# Editing a minibinder against an archaeal Sm domain-containing protein

The target is an Sm domain-containing protein from Archaea.

Target sequence: MSIRLYNTELQTLIDKIVKVYCDDDKYFVGQLKGVSEDSNLILVNVKNEKSKEFPKILLKSSFYNYVSVEEEPFPMQALAERISKIFSKGHVNYIPEQNVISILNGKIIVDENGVRGSGPSADRVKKIFEQFKMDLE

Starting binder: SELTPEEKNYSDYQWYGRLRGQYYGQRYEKAAAGVQDPGEKQRIYEREANAYQRYLRRLEREYLRERRRIRRAARQ

The predicted pose of the binder on its target:
């Protein structure tokens, strides 16, 4: 993987909560706020492996081995709001307990993996779902 | 001074809760910027608050699981 491609991917993580892994089981967790051309990082609201807190850490690329994104639930409620703009009020129900959307009394079901259902209404929902996924980045 | 494993687990649990609270707060502010309709503002707020509550429930389950692991190891 080229250094430019790696840096480009790293820049997509700006504003997300990341964990940065260093040598000797050292790490930092915080919100990524900046990435330099040399892949140096700026993190804010940071905590390290010993639970010490830092308002900000400027980390040189030579000091870390890899970066992971802390897991975030799929924003299903935001998707439900977008779908609701096309369907009549009351026909789109977000079910928080299951993190799913039920449309037309369950004829169409949406979860983070896709849309289940058939027919013209399901096809419209599928188009919205795919566009929404593209817009998340 | 170093924290015991149980103290570290609790400290990390509290810190993650605060970090994510700030993160979802920032998301609300960005999404609600320029929105003048109070009903739309309220829906955006509820969306972010629900996301935060789902995260907190998961965080608590993980905290309790790790706490049990630590306590079990200490007895052995």

However plausible they look, all structures and binding effects described here are computed predictions, not measurements.

## Step 1: Arg43→Tyr

Arg43 sits in the binder's second helix. The starting design has no reliable placement on the target, so the arginine has no contacts to assign.

The variant is predicted to bind far better and becomes the reference, the design on which further edits are made. Tyr43 hydrogen-bonds to target Asp111 and rests against that residue, Asn113 and Arg116. A ring that offers both a broad surface and a hydroxyl may help the binder settle into one orientation.

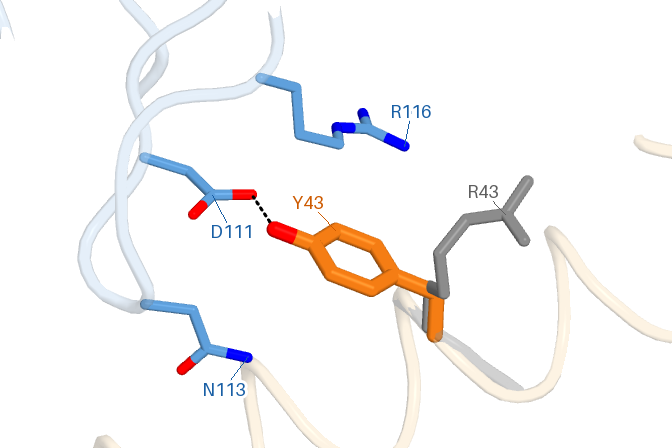
Arg43→Tyr near target Asp111, Asn113 and Arg116, with the old binder overlaid on the new pose (old side chain gray, new one orange, target residues blue). In every panel, a dashed line is a polar contact in that particular model; some don't hold up in repeat predictions, and the text doesn't count them.

## Step 2: Asn50→Tyr

Further along helix 2, binder Asn50 hydrogen-bonds to target Asn113.

Tyrosine here is predicted to be very harmful. It lies against target Lys133 instead, and although salt bridges form elsewhere, binder Arg20 and Tyr24 lose their bonds to target Glu72. The bulky ring probably shifts the binder as a whole.

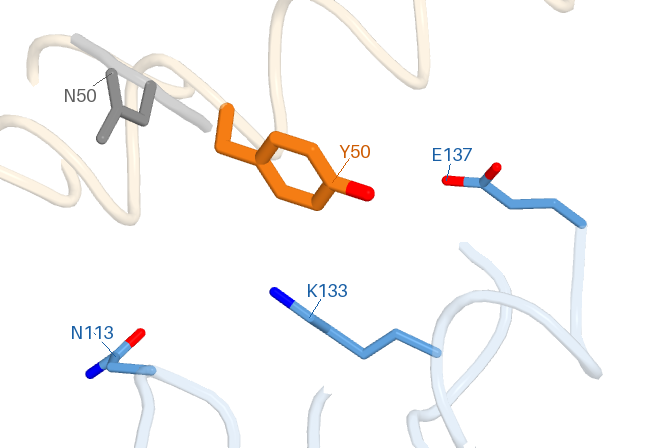
Asn50→Tyr with target Asn113, Lys133 and Glu137.

## Step 3: Tyr23→Leu

In binder helix 1, Tyr23 leans on target Ile17 and hydrogen-bonds to target Glu72.

The leucine variant is predicted to bind far worse. Leu23 still meets target Ile17, but the bonds to target Glu72 from this position and from binder Arg20 and Tyr24 disappear. Hydrophobic contact alone seems insufficient, and the hydroxyl may organize the polar network around the glutamate.

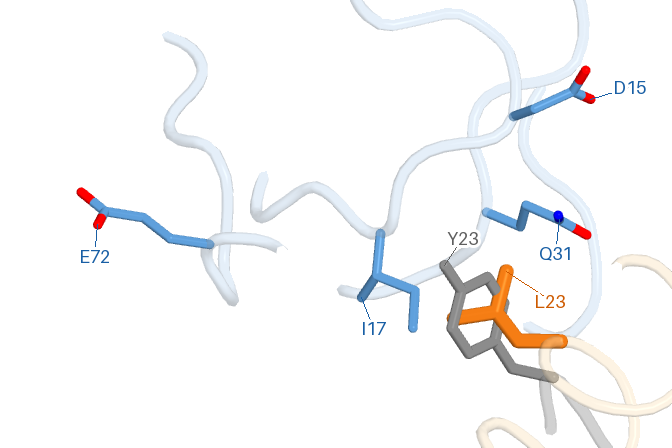
Tyr23→Leu with target Asp15, Ile17, Gln31 and Glu72.

## Step 4: Trp15→Phe + Arg20→Tyr + Asn50→Arg

In helix 1, binder Trp15 covers target Val29, Val46, Lys47 and Glu53, while binder Arg20 touches target Ile17 and forms salt bridges with target Glu70 and Glu72. Binder Asn50 bonds to target Asn113.

Together the edits are predicted to be very harmful. The binder no longer docks reliably, leaving no contacts to show which edit is responsible.

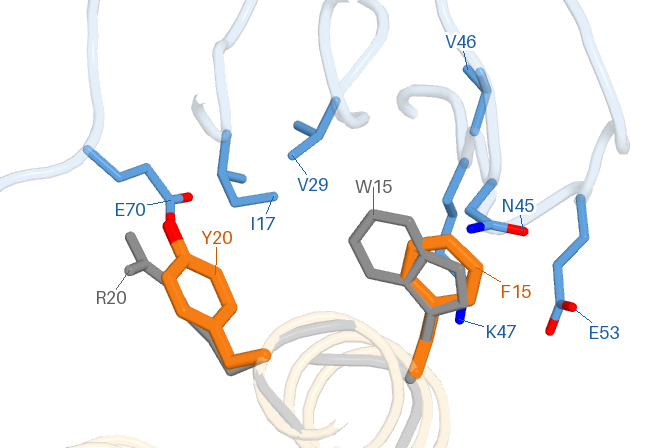
Trp15→Phe and Arg20→Tyr overlaid on the earlier pose, near target Ile17, Val29, Lys47, Glu53 and Glu70.

## Step 5: Ser11→Glu + Asp12→Glu + Leu19→Ile

These positions lie in binder helix 1. Ser11 hydrogen-bonds to target Lys47, Asp12 pairs with that lysine and bonds to target Ser51, and Leu19 touches target Ile17.

Predicted binding is far worse, with no dependable placement. Longer acids may overshoot their partners, and branched isoleucine may suit the helix less well, but these effects cannot be separated.

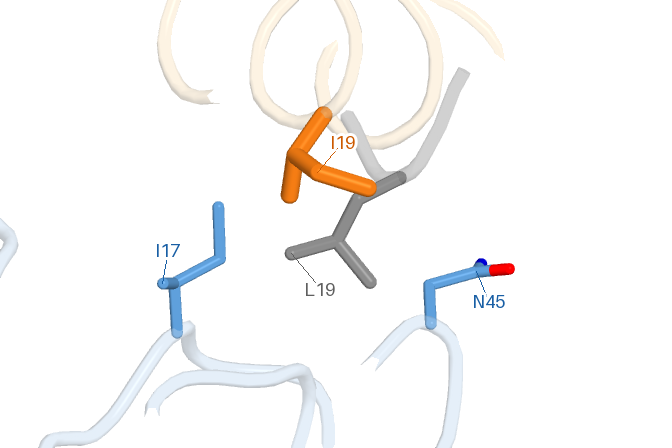
Leu19→Ile beside target Ile17 and Asn45.

## Step 6: Arg18→Lys + Arg20→Lys + Gln26→Arg

On binder helix 1, Arg18 forms a salt bridge with target Glu53, Arg20 pairs with target Glu70 and Glu72, and Gln26 hydrogen-bonds to target Gln31.

This combination is predicted to bind far worse, and its position on the target becomes uncertain. The lysines preserve charge, so the cause may be the loss of arginine's reach and hydrogen-bonding geometry, the added charge at position 26, or both.

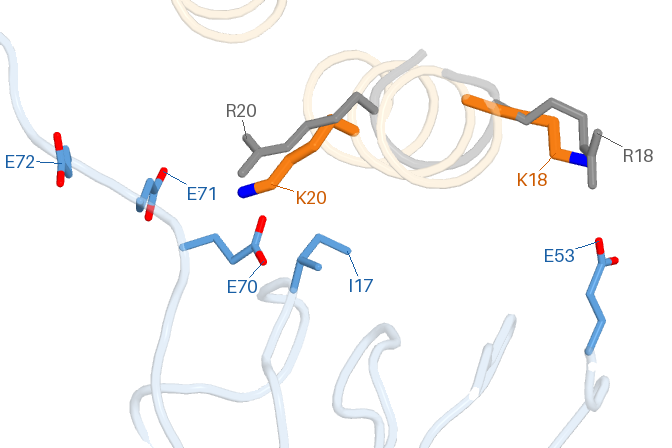
Arg18→Lys and Arg20→Lys with target Ile17, Glu53, Glu70, Glu71 and Glu72.

## Step 7: Lys8→Ser + Arg47→His + Ala51→Lys

Binder Lys8, early in helix 1, bonds to the backbone of target Glu49 and lies along target Lys50. In binder helix 2, Arg47 pairs with target Asp111 and touches target Asn113, while Ala51 only grazes target Glu112.

The set is predicted to be strongly harmful, and no trustworthy complex emerges. Shortening contact residues on both helices is a plausible cause, though the larger residue at 51 could also interfere.

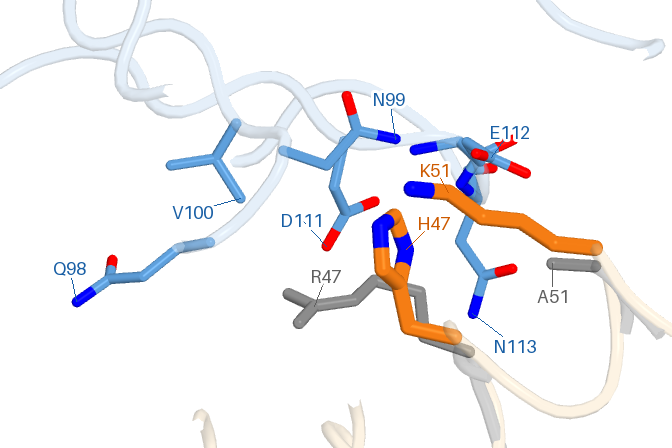
Arg47→His and Ala51→Lys overlaid on the earlier pose, near target Asn99, Asp111, Glu112 and Asn113.

## Step 8: Arg54→Glu

Arg54, in binder helix 2, lies against target Pro73 and Phe74 and forms a salt bridge with target Glu112.

Reversing the charge is predicted to be harmful. Glu54 touches target Pro75 and bonds to the backbone of target Gln77, while binder Arg27 also loses its salt bridge to target Glu112. A carboxylate is probably a poor match for a nonpolar patch flanked by acids.

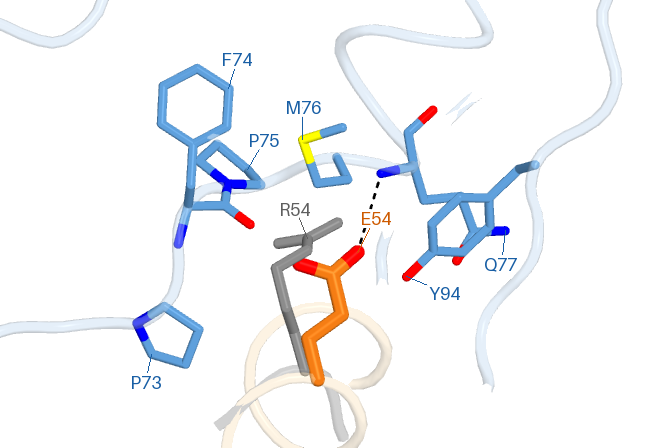
Arg54→Glu near target Pro73, Phe74, Pro75 and Gln77, with the old binder overlaid on the new pose.

## Step 9: Asp12→Leu + Leu19→Asn + Glu40→Gln

Binder Asp12 engages target Lys47 and Ser51, and binder Leu19 meets target Ile17. Glu40, in binder helix 2, pairs with target Arg116.

The result is predicted to bind far worse and cannot be placed with confidence. Removing the acids while turning a hydrophobic contact polar likely spoils the chemical match, though no edit is tested alone.

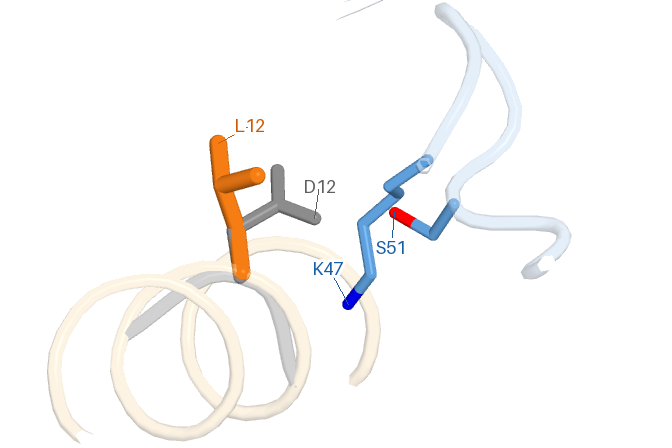
Asp12→Leu overlaid on the earlier pose, beside target Lys47 and Ser51.

## Step 10: Lys8→Ala + Tyr16→Phe + Arg47→Gln

Binder Lys8 holds the target loop at Glu49 and Lys50, and Tyr16, also in helix 1, touches target Val29. Binder Arg47 contacts target Asp111 and Asn113.

These edits are predicted to be very harmful, leaving no well-defined binding mode. Losing positive side chains beside acidic parts of the target may matter, but the missing hydroxyl cannot be ruled out.

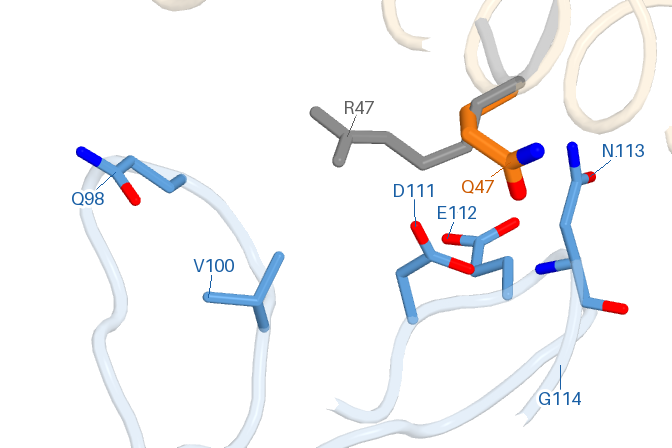
Arg47→Gln overlaid on the earlier pose, near target Asp111, Glu112 and Asn113.

## Step 11: Arg18→Tyr

Binder Arg18 makes its salt bridge with target Glu53.

With this edit alone, the design is predicted to bind far worse and loses its reliable placement. Neutral tyrosine cannot replace the ion pair, which suggests that Arg18 anchors helix 1.

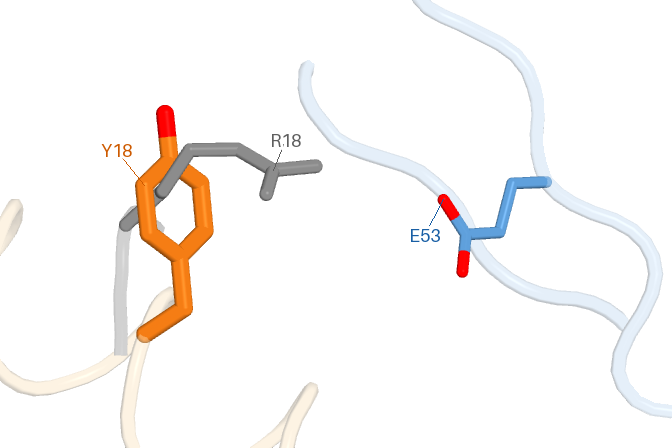
Arg18→Tyr beside target Glu53.

## Step 12: Lys8→Ala

This step isolates an edit from step 10, trimming the binder lysine that reaches target Glu49 and Lys50.

It is predicted to be very harmful by itself. Ala8 merely brushes target Ser51, and the distant binder residues Arg27 and Arg47 lose their salt bridges. The long side chain appears to steady the binder against this loop, which may also contribute to the results of steps 7 and 10.

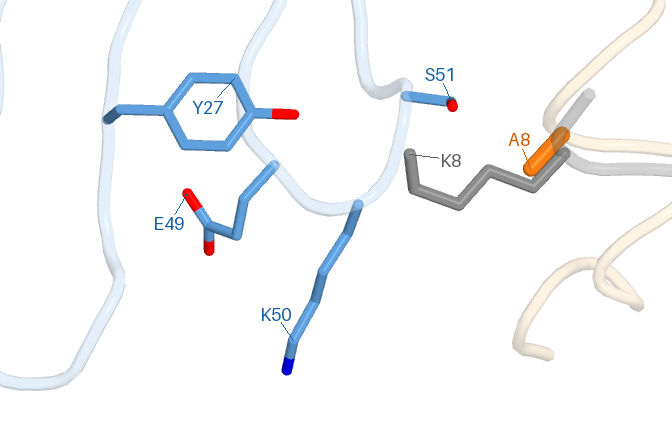
Lys8→Ala with target Tyr27, Glu49, Lys50 and Ser51.

## Step 13: Trp15→Phe

This edit from step 4 now comes alone. Binder Trp15 sits on target strand residues Val29, Val46, Lys47 and Glu53.

The edit is predicted to be helpful, and the variant becomes the reference. Phe15 trades target Val29 for Asn45 and keeps the other partners. Binder Asp12 and Tyr16 now press against target Lys47, although binder Ser11 loses its backbone hydrogen bond there. The smaller ring may let the helix sit more snugly.

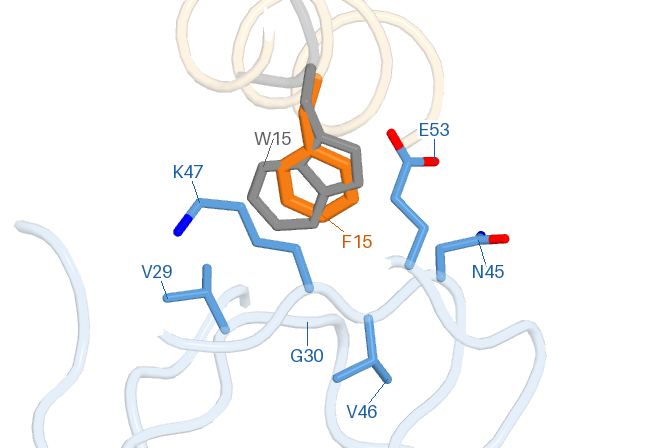
Trp15→Phe with target Val29, Asn45, Val46, Lys47 and Glu53.

## Step 14: Ser11→Ala + Gln42→Ala + Arg54→Val

In the new reference, binder Ser11 only skims target Ser51. In binder helix 2, Gln42 has no lasting target contact, and Arg54 pairs with target Glu112.

The variant is predicted to bind better, so all three edits enter the reference. The alanines add no contacts, while Val54 nestles against target Pro73 and Asn99. Helix 2 seems to shift: binder Tyr43 gives up its hydrogen bond to target Asp111 and meets target Glu81, and binder Glu40 loses its salt bridge to target Arg116. Compact, nonpolar valine may suit the proline, and alanine favors helices, but the gain belongs to the set.

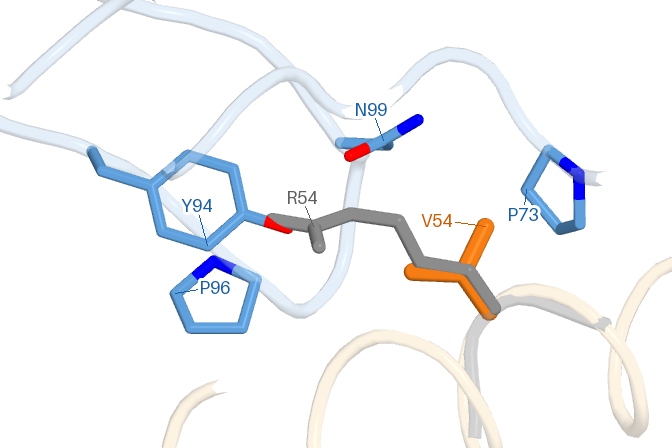
Arg54→Val near target Pro73, Tyr94, Pro96 and Asn99, with the old binder overlaid on the new pose.

## Step 15: Asp12→Glu + Tyr16→Asp + Arg57→Lys

Binder Asp12 pairs with target Lys47 and bonds to target Ser51, and binder Tyr16 lies against the same lysine. Arg57, in binder helix 2, hydrogen-bonds to the backbone of target Pro96 and Glu97.

The combination is predicted to be very harmful. Glu12 keeps only the bond to target Ser51, Asp16 takes over the salt bridge without the ring's packing, and Lys57 retains target Glu97 but loses Pro96. Supplying a charge partner for target Lys47 is apparently not enough to offset these losses.

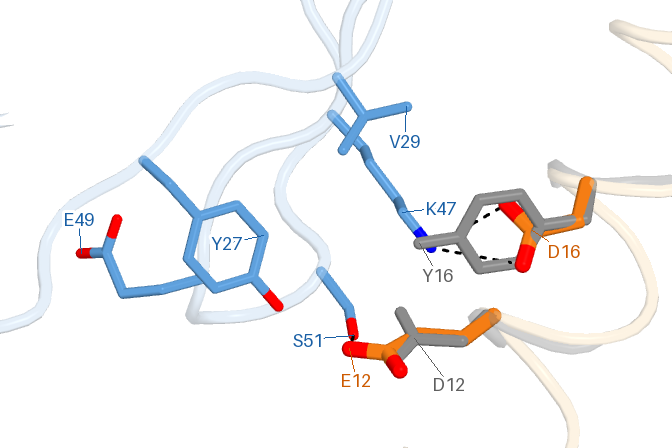
Asp12→Glu and Tyr16→Asp with target Tyr27, Val29, Lys47, Glu49 and Ser51.

## Step 16: Arg20→Tyr

Binder Arg20 now touches target Ile17 and bonds to the backbone of target Glu70 and Glu71, without its earlier salt bridges.

The swap is predicted to be harmless but brings no clear gain, so the reference stays. Tyr20 preserves the contacts with target Ile17 and Glu71, which probably explains the tolerance, though binder Lys30 loses its salt bridge to target Asp15. With step 13, this casts suspicion on Asn50→Arg in step 4, but the background here is different.

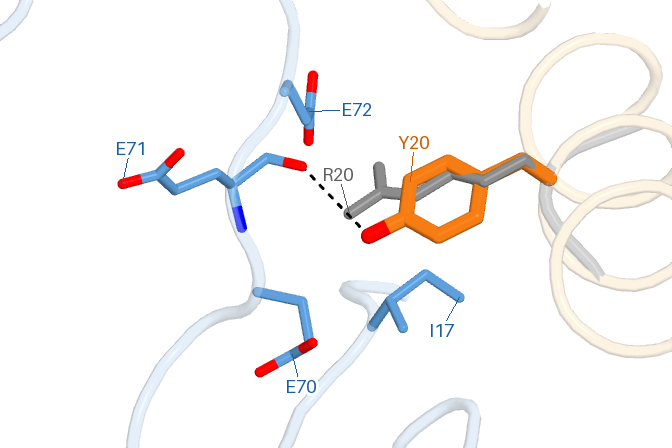
Arg20→Tyr with target Ile17, Glu70, Glu71 and Glu72.

## Step 17: Glu46→His

Glu46, in binder helix 2, makes only glancing contact with target Gln77.

The histidine variant is predicted to bind worse. His46 finds no stable partner, binder Arg47 leaves target Gln77, and binder Asn50 moves its packing from target Tyr94 and Pro96 to Gln77. The position's own contacts do not explain the loss, so the effect may run through these neighbors.

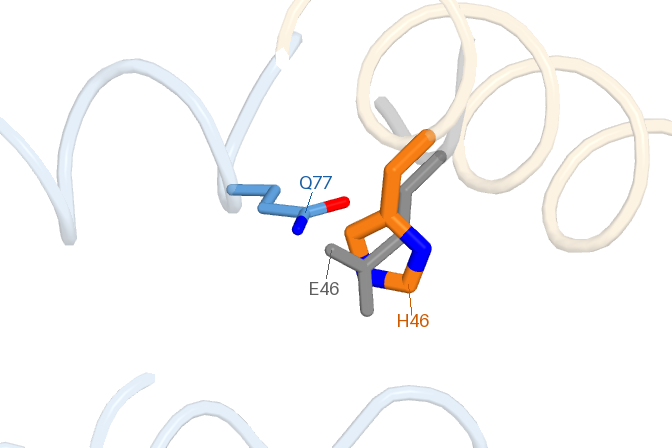
Glu46→His beside target Gln77.

## The resulting design

The best design is the one from step 14, which carries Ser11→Ala + Trp15→Phe + Gln42→Ala + Arg43→Tyr + Arg54→Val. It has a confidently modelled interface and is predicted to bind far better than the start.

Final sequence: SELTPEEKNYADYQFYGRLRGQYYGQRYEKAAAGVQDPGEKAYIYEREANAYQVYLRRLEREYLRERRRIRRAARQ

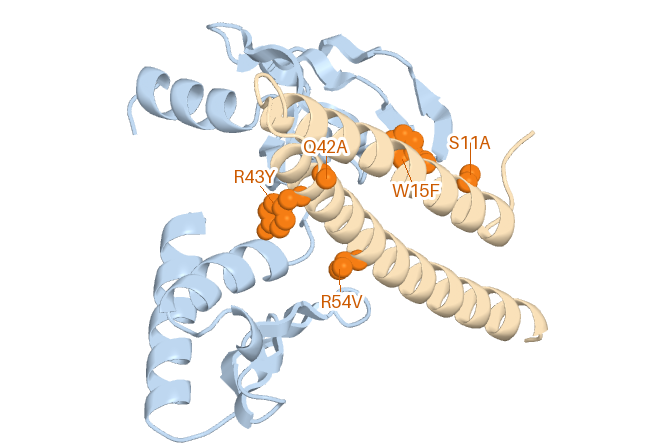
The whole final complex, with the target pale blue, the binder pale orange and side chains that differ from the start as orange spheres.

## What this target wants from a binder

On binder helix 1, the predictions favor hydrophobic contacts bordered by well-placed polar groups. Phenylalanine is preferred to tryptophan at position 15, over target Val29 and Val46. Leu19 and Tyr23 cover target Ile17, with the tyrosine also bonding to target Glu72. Long, positive side chains are favored at binder positions 8 and 18, where lysine reaches the backbone of target Glu49 and arginine pairs with target Glu53. Binder Asp12 and Tyr16 hold target Lys47, though they are tested only in combinations. Position 20 accepts arginine or tyrosine in the final design.

On binder helix 2, the predictions favor tyrosine at 43, the edit with the largest modelled gain, and a small amide at 50, near target Gln77, Tyr94 and Pro96. Binder Val54 against target Pro73 and binder Arg57 on the backbone of target Pro96 and Glu97 also look suitable, on the evidence of grouped edits.

The predictions argue against trimming binder Lys8, replacing Arg18 with tyrosine or Tyr23 with leucine, and placing a bulky residue at 50, an acid at 54 or histidine at 46. Even conservative swaps deserve caution when several interface positions change together.